# Design review: a nanobody against a Bacillota phage portal protein

Target, phage portal protein (possibly a single domain): MIKSQDIRRFIADKLRNAEFNVISSEIQEGYPKPAVFIYVYPSSITKSGGFLEDDVYSVTIKYIPKTETAQECAEAAEKIRETLMYSTIDVQDRHLTMETMDMTIEEERLTVMYDVPITQSIDECDDYDNAETIEMRGI

Starting nanobody, numbered sequentially along the chain: EVQLQASGGGLVQAGGSLRLSCAASRSISDMFQMGWYRQAPGKQRELVASISYSGHTFYPDSVKGRFAISRDNAENTVYLQMNSLKPEDTAVYYCNTDDDDFNNFWGQGTQVTVSS

All structures were modelled, and every effect on binding was predicted from them rather than measured.

## Step 1: Tyr53Trp/Asn104Thr

The binder's Tyr53, in CDR2, rested against target Arg9, and its Asn104, in CDR3, against target Glu26. What the substitutions produced was far weaker predicted binding. No reliable pose emerged, and neither could be blamed individually.

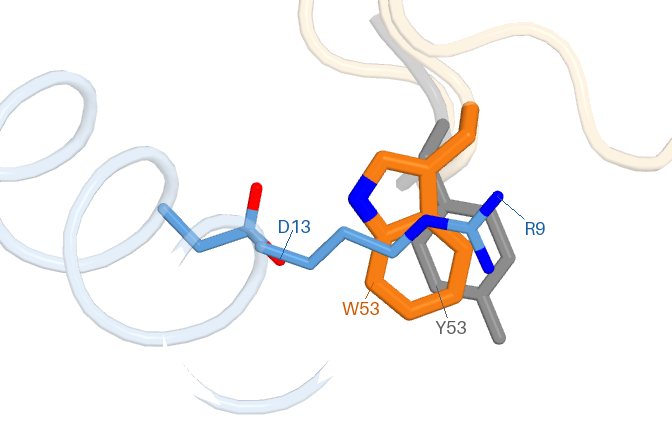
Tyr53Trp beside target Arg9 and Asp13, with the old side chain gray, the new one orange and target residues blue. Throughout, dashed lines are the polar contacts of just the one model drawn; a bond that most other predictions lack is treated as absent in the text.

## Step 2: Tyr53Arg

This substitution changed only the tyrosine lying against target Arg9. Predicted binding worsened sharply. The binder could not be placed with confidence, possibly because a positive charge was unwelcome beside the target's arginine.

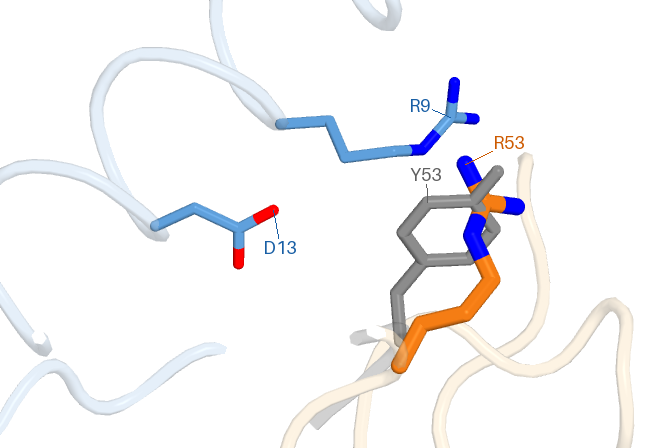
Tyr53Arg beside target Arg9 and Asp13.

## Step 3: Gln33Asp/Asp100Thr

Gln33, in CDR1, hydrogen-bonded to the target's Val22 and Ser24 backbones and Ser24 side chain. Asp100, in CDR3, contacted target Gln5 and formed a salt bridge with Arg9. The variant's computed affinity was far below the current lead's. Its pose was unresolved, but shorter reach at 33 or lost charge at 100 could have contributed.

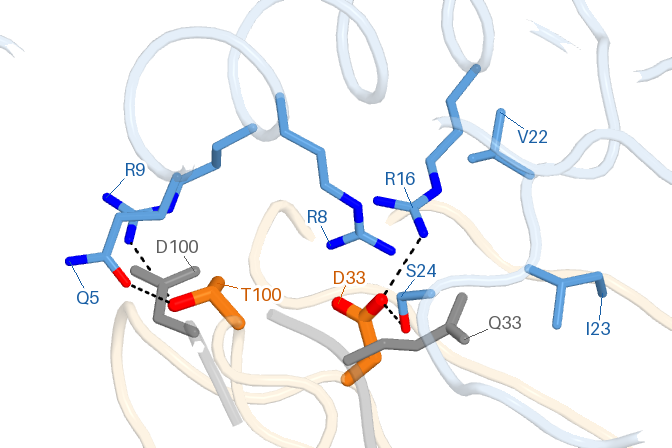
Gln33Asp/Asp100Thr with target Gln5, Arg9, Val22 and Ser24.

## Step 4: Met31Phe/His56Gly

Met31, in CDR1, only grazed target Arg9, while His56, in CDR2, lay against target Arg16 and hydrogen-bonded to Asn17. The prediction flagged a large drop in affinity. There was no dependable pose; removing the side chain at 56 was a plausible cause, though untested alone.

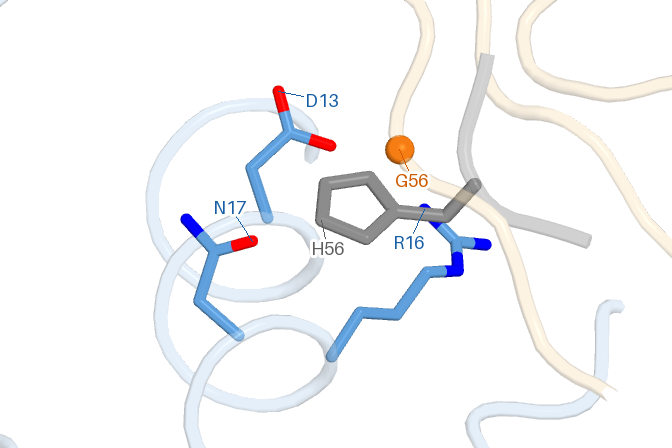
His56Gly near target Asp13, Arg16 and Asn17.

## Step 5: Gln33Gly

This step removed the side chain that bonded to target Val22 and Ser24. With glycine present, the binder's hold was predicted to loosen greatly. No convincing complex formed, suggesting that the glutamine helped anchor the binder, although added backbone flexibility might also have mattered.

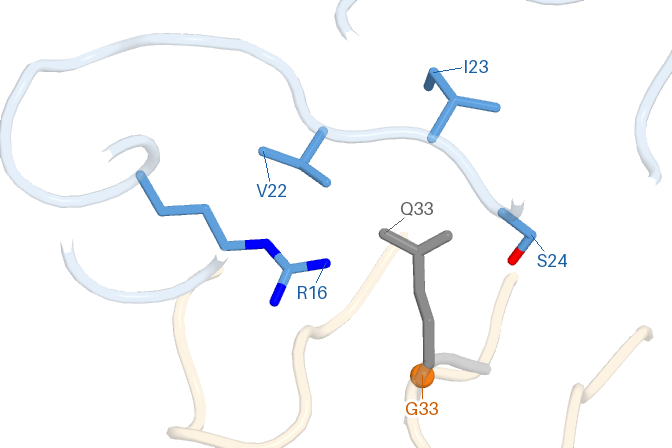
Gln33Gly, laid onto the earlier design's pose, near target Val22 and Ser24.

## Step 6: His56Ile/Asn104Tyr

His56 touched target Arg16 and Asn17, and Asn104 touched target Glu26. Together the substitutions produced tighter predicted binding, and the variant became the current lead.

Ile56 packed against target Asp13 and Arg16. Tyr104 lay across target Ser24 and Ser25, hydrogen-bonding to the latter's backbone and side chain. Elsewhere, Phe32 reached target Val22, framework Tyr37 bonded to target Gln28, and Gln33 exchanged target Ser24 for Arg16, while Asp98 lost its salt bridge to target Arg8. Tyrosine's broad ring and hydroxyl probably suited this polar loop, but either substitution could have supplied the gain.

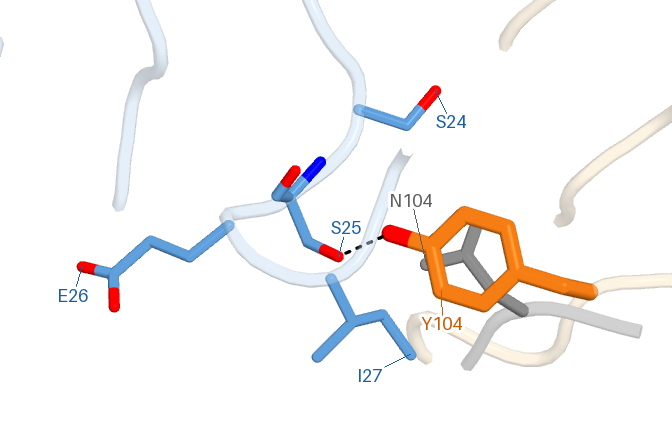
Asn104Tyr beside target Ser24, Ser25, Glu26 and Ile27.

## Step 7: Tyr53Gln/Ser54Pro

In the current lead, Tyr53 lay against target Arg9 and Asp13, and both it and its CDR2 neighbour Ser54 hydrogen-bonded to that aspartate. Modelled binding became much worse. The pose was uncertain, perhaps because glutamine lacked the ring and proline could not donate a hydrogen bond.

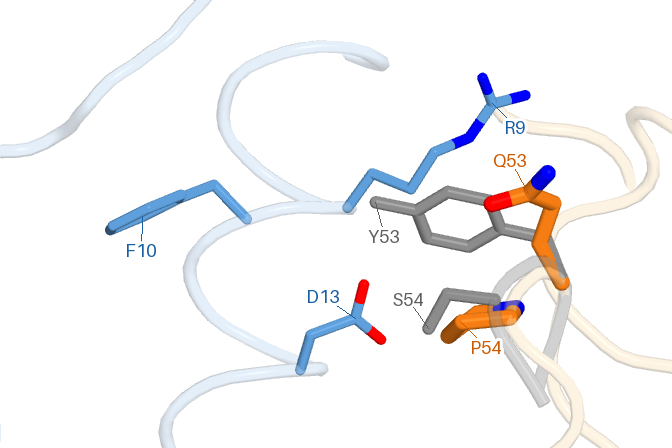
Tyr53Gln/Ser54Pro near target Arg9, Phe10 and Asp13.

## Step 8: Phe58Asp/Asp100Trp

Phe58, in CDR2, covered target Asn21 and Pro32, while Asp100 touched target Gln5 and paired with Arg9. Predicted affinity was far lower than the current lead's. No trustworthy pose was found, and losing either the aromatic packing or the salt bridge might have been responsible.

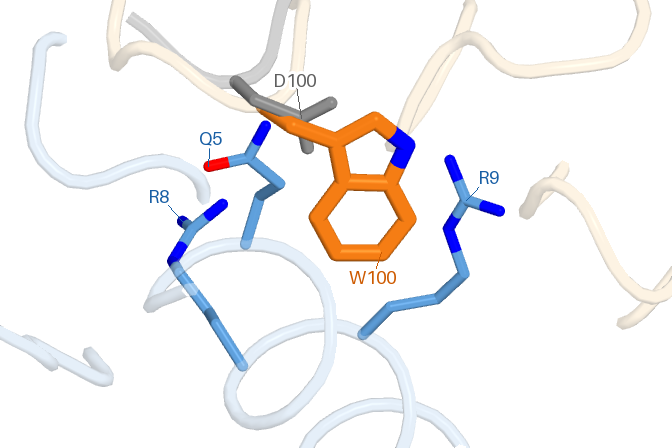
Asp100Trp near target Gln5, Arg8 and Arg9.

## Step 9: Tyr53Met

The tyrosine spanning target Arg9 and Asp13 gave way to a flexible, nonpolar side chain. Computed affinity went down. Met53 still packed against target Arg9 but lost Asp13 altogether, suggesting that a hydrophobic chain could do only part of the tyrosine's job.

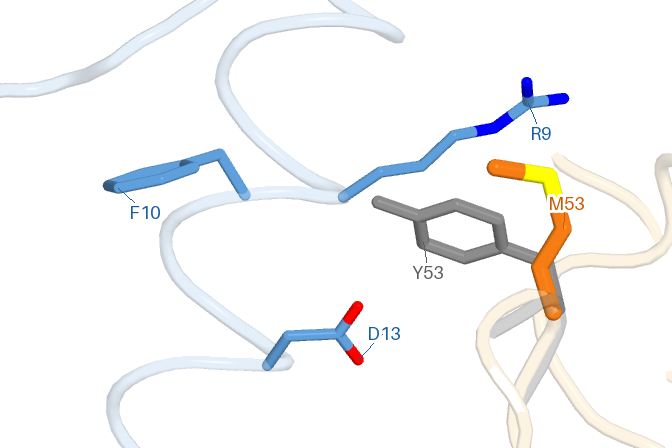
Tyr53Met beside target Arg9, Phe10 and Asp13.

## Step 10: Phe32Asp/Ile56Arg

Phe32, in CDR1, sat among target Arg8, Arg9, Ala12 and Val22, and Ile56 met target Asp13 and Arg16. With both charges introduced, the binder's hold was expected to loosen greatly. The model settled on no clear pose. Nonpolar packing may have mattered more here than potential charge pairing.

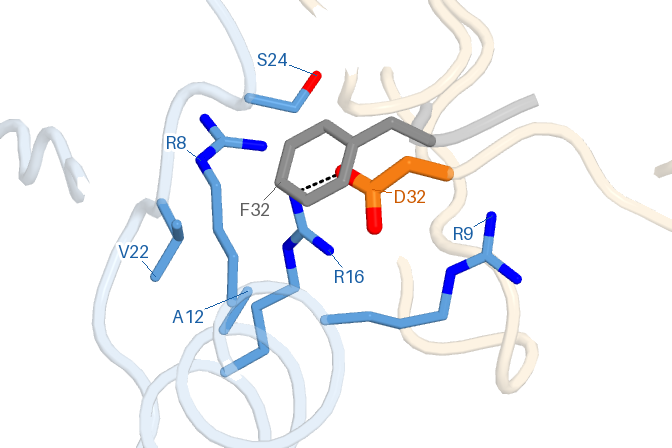
Phe32Asp among target Arg8, Arg9, Ala12 and Val22.

## Step 11: Ser52Leu

Ser52, in CDR2, hydrogen-bonded to target Asp13 and touched Arg16. What leucine produced was weaker predicted binding.

Leu52 packed against target Ala12 and Arg16 but offered no bond to Asp13. The binder's Ser50 and Ile56 backbone gained bonds to target Arg16, and Gln33 to target Ser24, yet Phe32 and Gln33 both lost target Val22. The bulkier residue apparently shifted its neighbours as well as removing a useful hydroxyl.

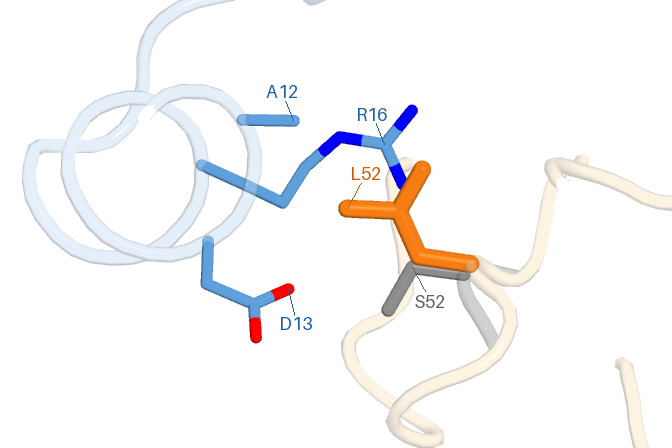
Ser52Leu beside target Ala12, Asp13 and Arg16.

## Step 12: Phe32Gln/Ser52Asp

Phe32 packed between the target's helix and Val22, while Ser52 bonded to target Asp13. Predicted binding deteriorated severely, with no reliable pose. Loss of the ring and repulsion between the aspartates were both plausible causes.

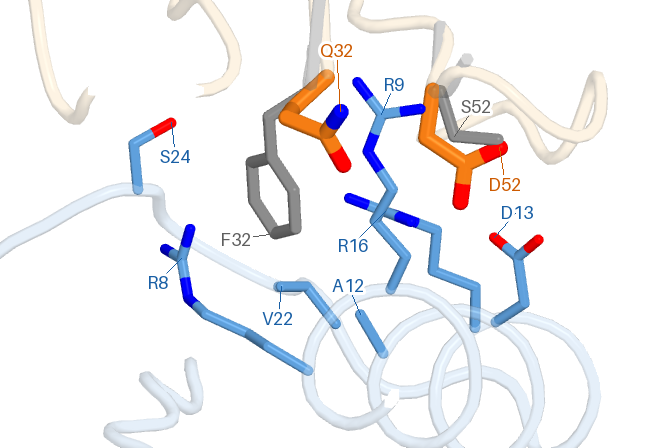
Phe32Gln/Ser52Asp, laid onto the earlier design's pose, near target Arg9, Ala12, Asp13 and Val22.

## Step 13: Met31Phe/Asp98Ser

Met31 skimmed target Arg9, and Asp98, in CDR3, packed against and hydrogen-bonded to target Ser24. The variant's predicted affinity exceeded the current lead's, and both substitutions were carried forward.

Phe31 remained peripheral, and Ser98 kept the hydrogen bond. Phe32 traded target Val22 for Ser24, Tyr37 reached target Gly30, and Gln33 lost its bond to target Arg16. A small neutral residue may have suited position 98 once its salt bridge had gone, but the contacts did not clearly explain the gain. Tolerance of Phe31 here pointed to His56Gly as the likelier problem in step 4.

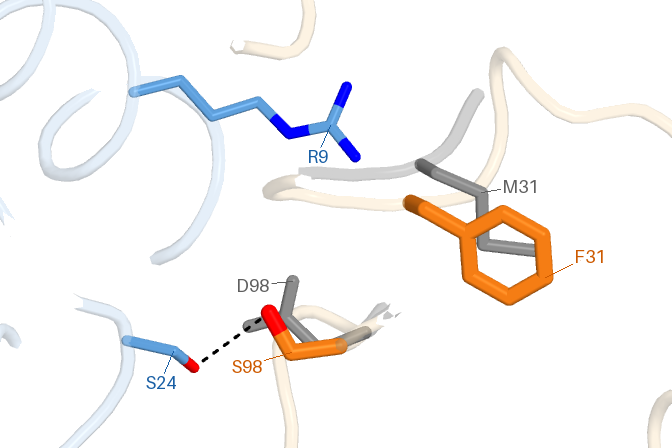
Met31Phe/Asp98Ser with target Arg9 and Ser24.

## Step 14: Phe58Ala

The ring lying on target Asn21 and Pro32 was trimmed to a methyl group. The prediction registered a steep fall in affinity. As with aspartate in step 8, no credible pose remained, suggesting that these target loops needed a broad packing surface.

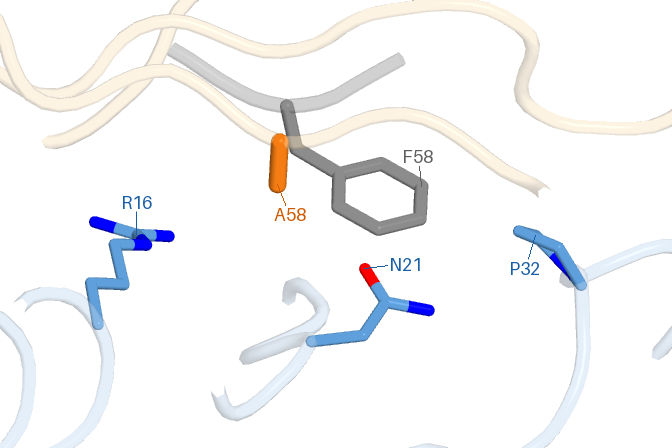
Phe58Ala near target Arg16, Asn21 and Pro32.

## Step 15: Asp100Gly/Phe102Leu

Asp100 touched target Gln5 and paired with Arg9, while Phe102, also in CDR3, leaned on target Arg8 and Tyr39. With these substitutions present, the modelled hold loosened drastically. The binder's placement was unclear, so the effects of losing the charge and the ring could not be separated.

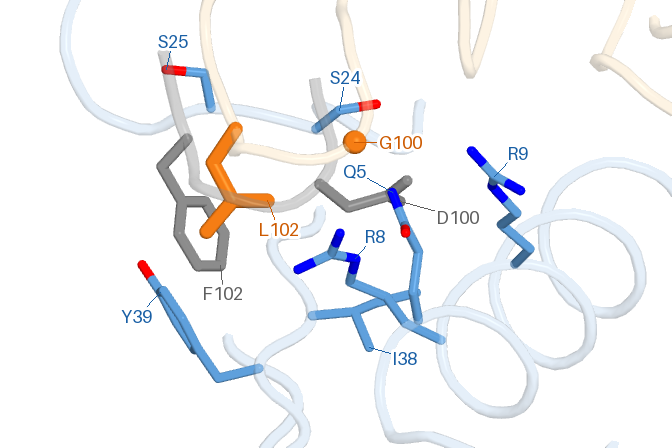
Asp100Gly/Phe102Leu near target Gln5, Arg8, Arg9 and Tyr39.

## Step 16: Ile28Leu

Ile28, in CDR1, had no persistent contact with the target. The substitution produced tighter predicted binding and joined the current lead.

Leu28 made no lasting contact either. Phe32 regained target Val22, Gln33 bonded again to target Arg16, and Tyr53 bonded to the target's Arg9 backbone. Meanwhile, Asp30 lost its backbone bond to target Arg9, and Tyr37 left target Gly30. The benefit was presumably indirect, perhaps through the shape of CDR1.

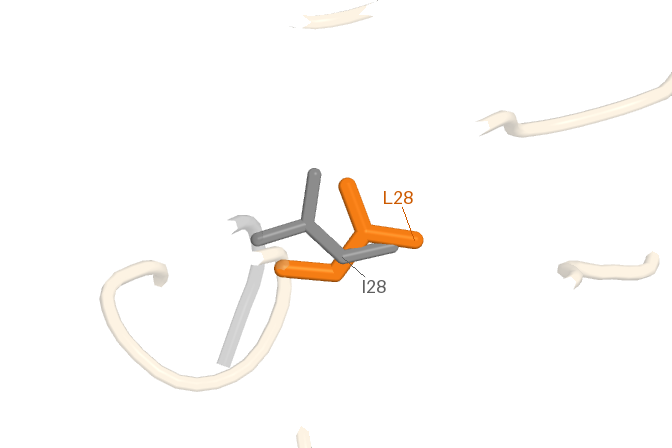
Ile28Leu, with no target residue close enough to be drawn.

## Step 17: Gln33Glu/Ile56Phe

Gln33 bonded to target Arg16 and the Val22 backbone, and Ile56 rested on target Asp13 and Arg16. Predicted binding worsened greatly.

Glu33 formed a salt bridge with target Arg16 and bonded to Ser24, while Phe56 extended its packing to target Asn17. However, positions 32 and 33 lost target Val22, Ser52 its bond to target Asp13, and Tyr104 a bond to target Gln28. These losses apparently outweighed the new contacts.

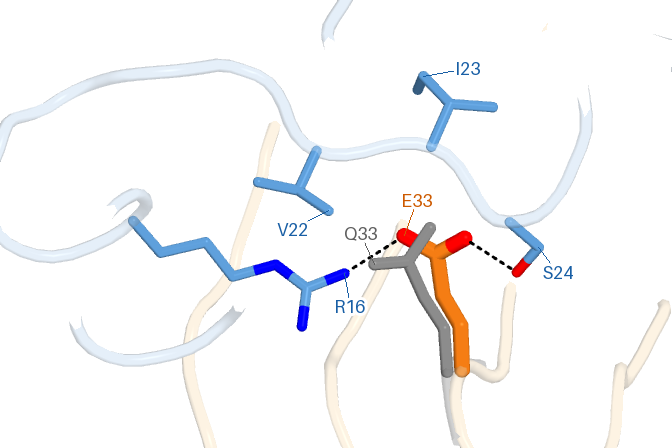
Gln33Glu near target Arg16, Val22 and Ser24.

## Step 18: Gln33Tyr

An aromatic ring replaced the amide linking target Arg16 and Val22. Computed affinity fell far below the current lead's. Tyr33 packed against target Ile23 without those hydrogen bonds, while Phe32 lost target Val22 and Tyr104 its bond to target Gln28. Glutamine's reach and its ability both to donate and to accept hydrogen bonds probably explained why no replacement matched it.

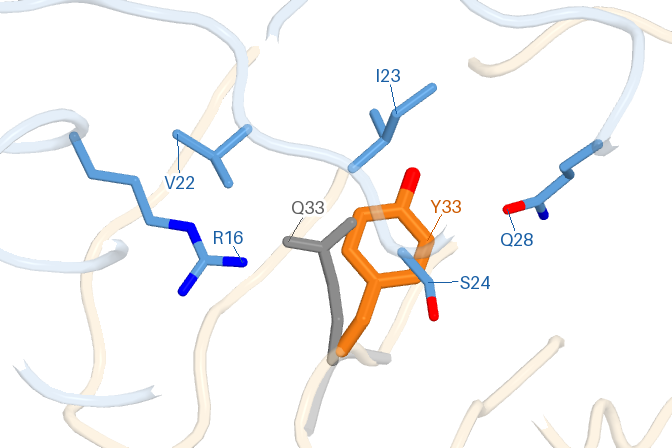
Gln33Tyr near target Arg16, Val22, Ile23 and Gln28.

## Final design and what the target wants

The best design carried Ile28Leu/Met31Phe/His56Ile/Asp98Ser/Asn104Tyr. It was predicted to bind far better than the starting nanobody, with a confidently modelled interface.

Final sequence: EVQLQASGGGLVQAGGSLRLSCAASRSLSDFFQMGWYRQAPGKQRELVASISYSGITFYPDSVKGRFAISRDNAENTVYLQMNSLKPEDTAVYYCNTSDDDFNYFWGQGTQVTVSS

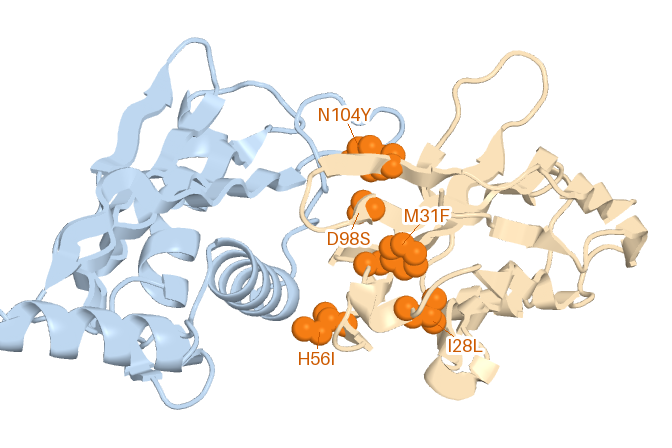
The final complex, with the target pale blue, the binder pale orange and side chains that differ from the start as orange spheres.

Along the target's helix, the predictions favored aromatic packing from the binder's Phe32, Tyr53 and Phe102, hydroxyls at 52, 53 and 54 around target Asp13, and an acid at 100 facing target Arg9. On the target's loops, they favored glutamine at 33 reaching the Val22 backbone and a ring at 58 over Asn21 and Pro32, supported by framework Leu47 pairing backbones with target Gly30.

They also favored isoleucine at 56, serine at 98 and tyrosine at 104, with phenylalanine at 31 on the rim and leucine at 28 away from the target. Only positions 28, 33, 52, 53 and 58 were tested alone, so the other preferences were less certain.

The predictions argued against stripping away interface rings, replacing Gln33, enlarging Ser52, or adding charges simply because an opposite charge lay nearby on the target.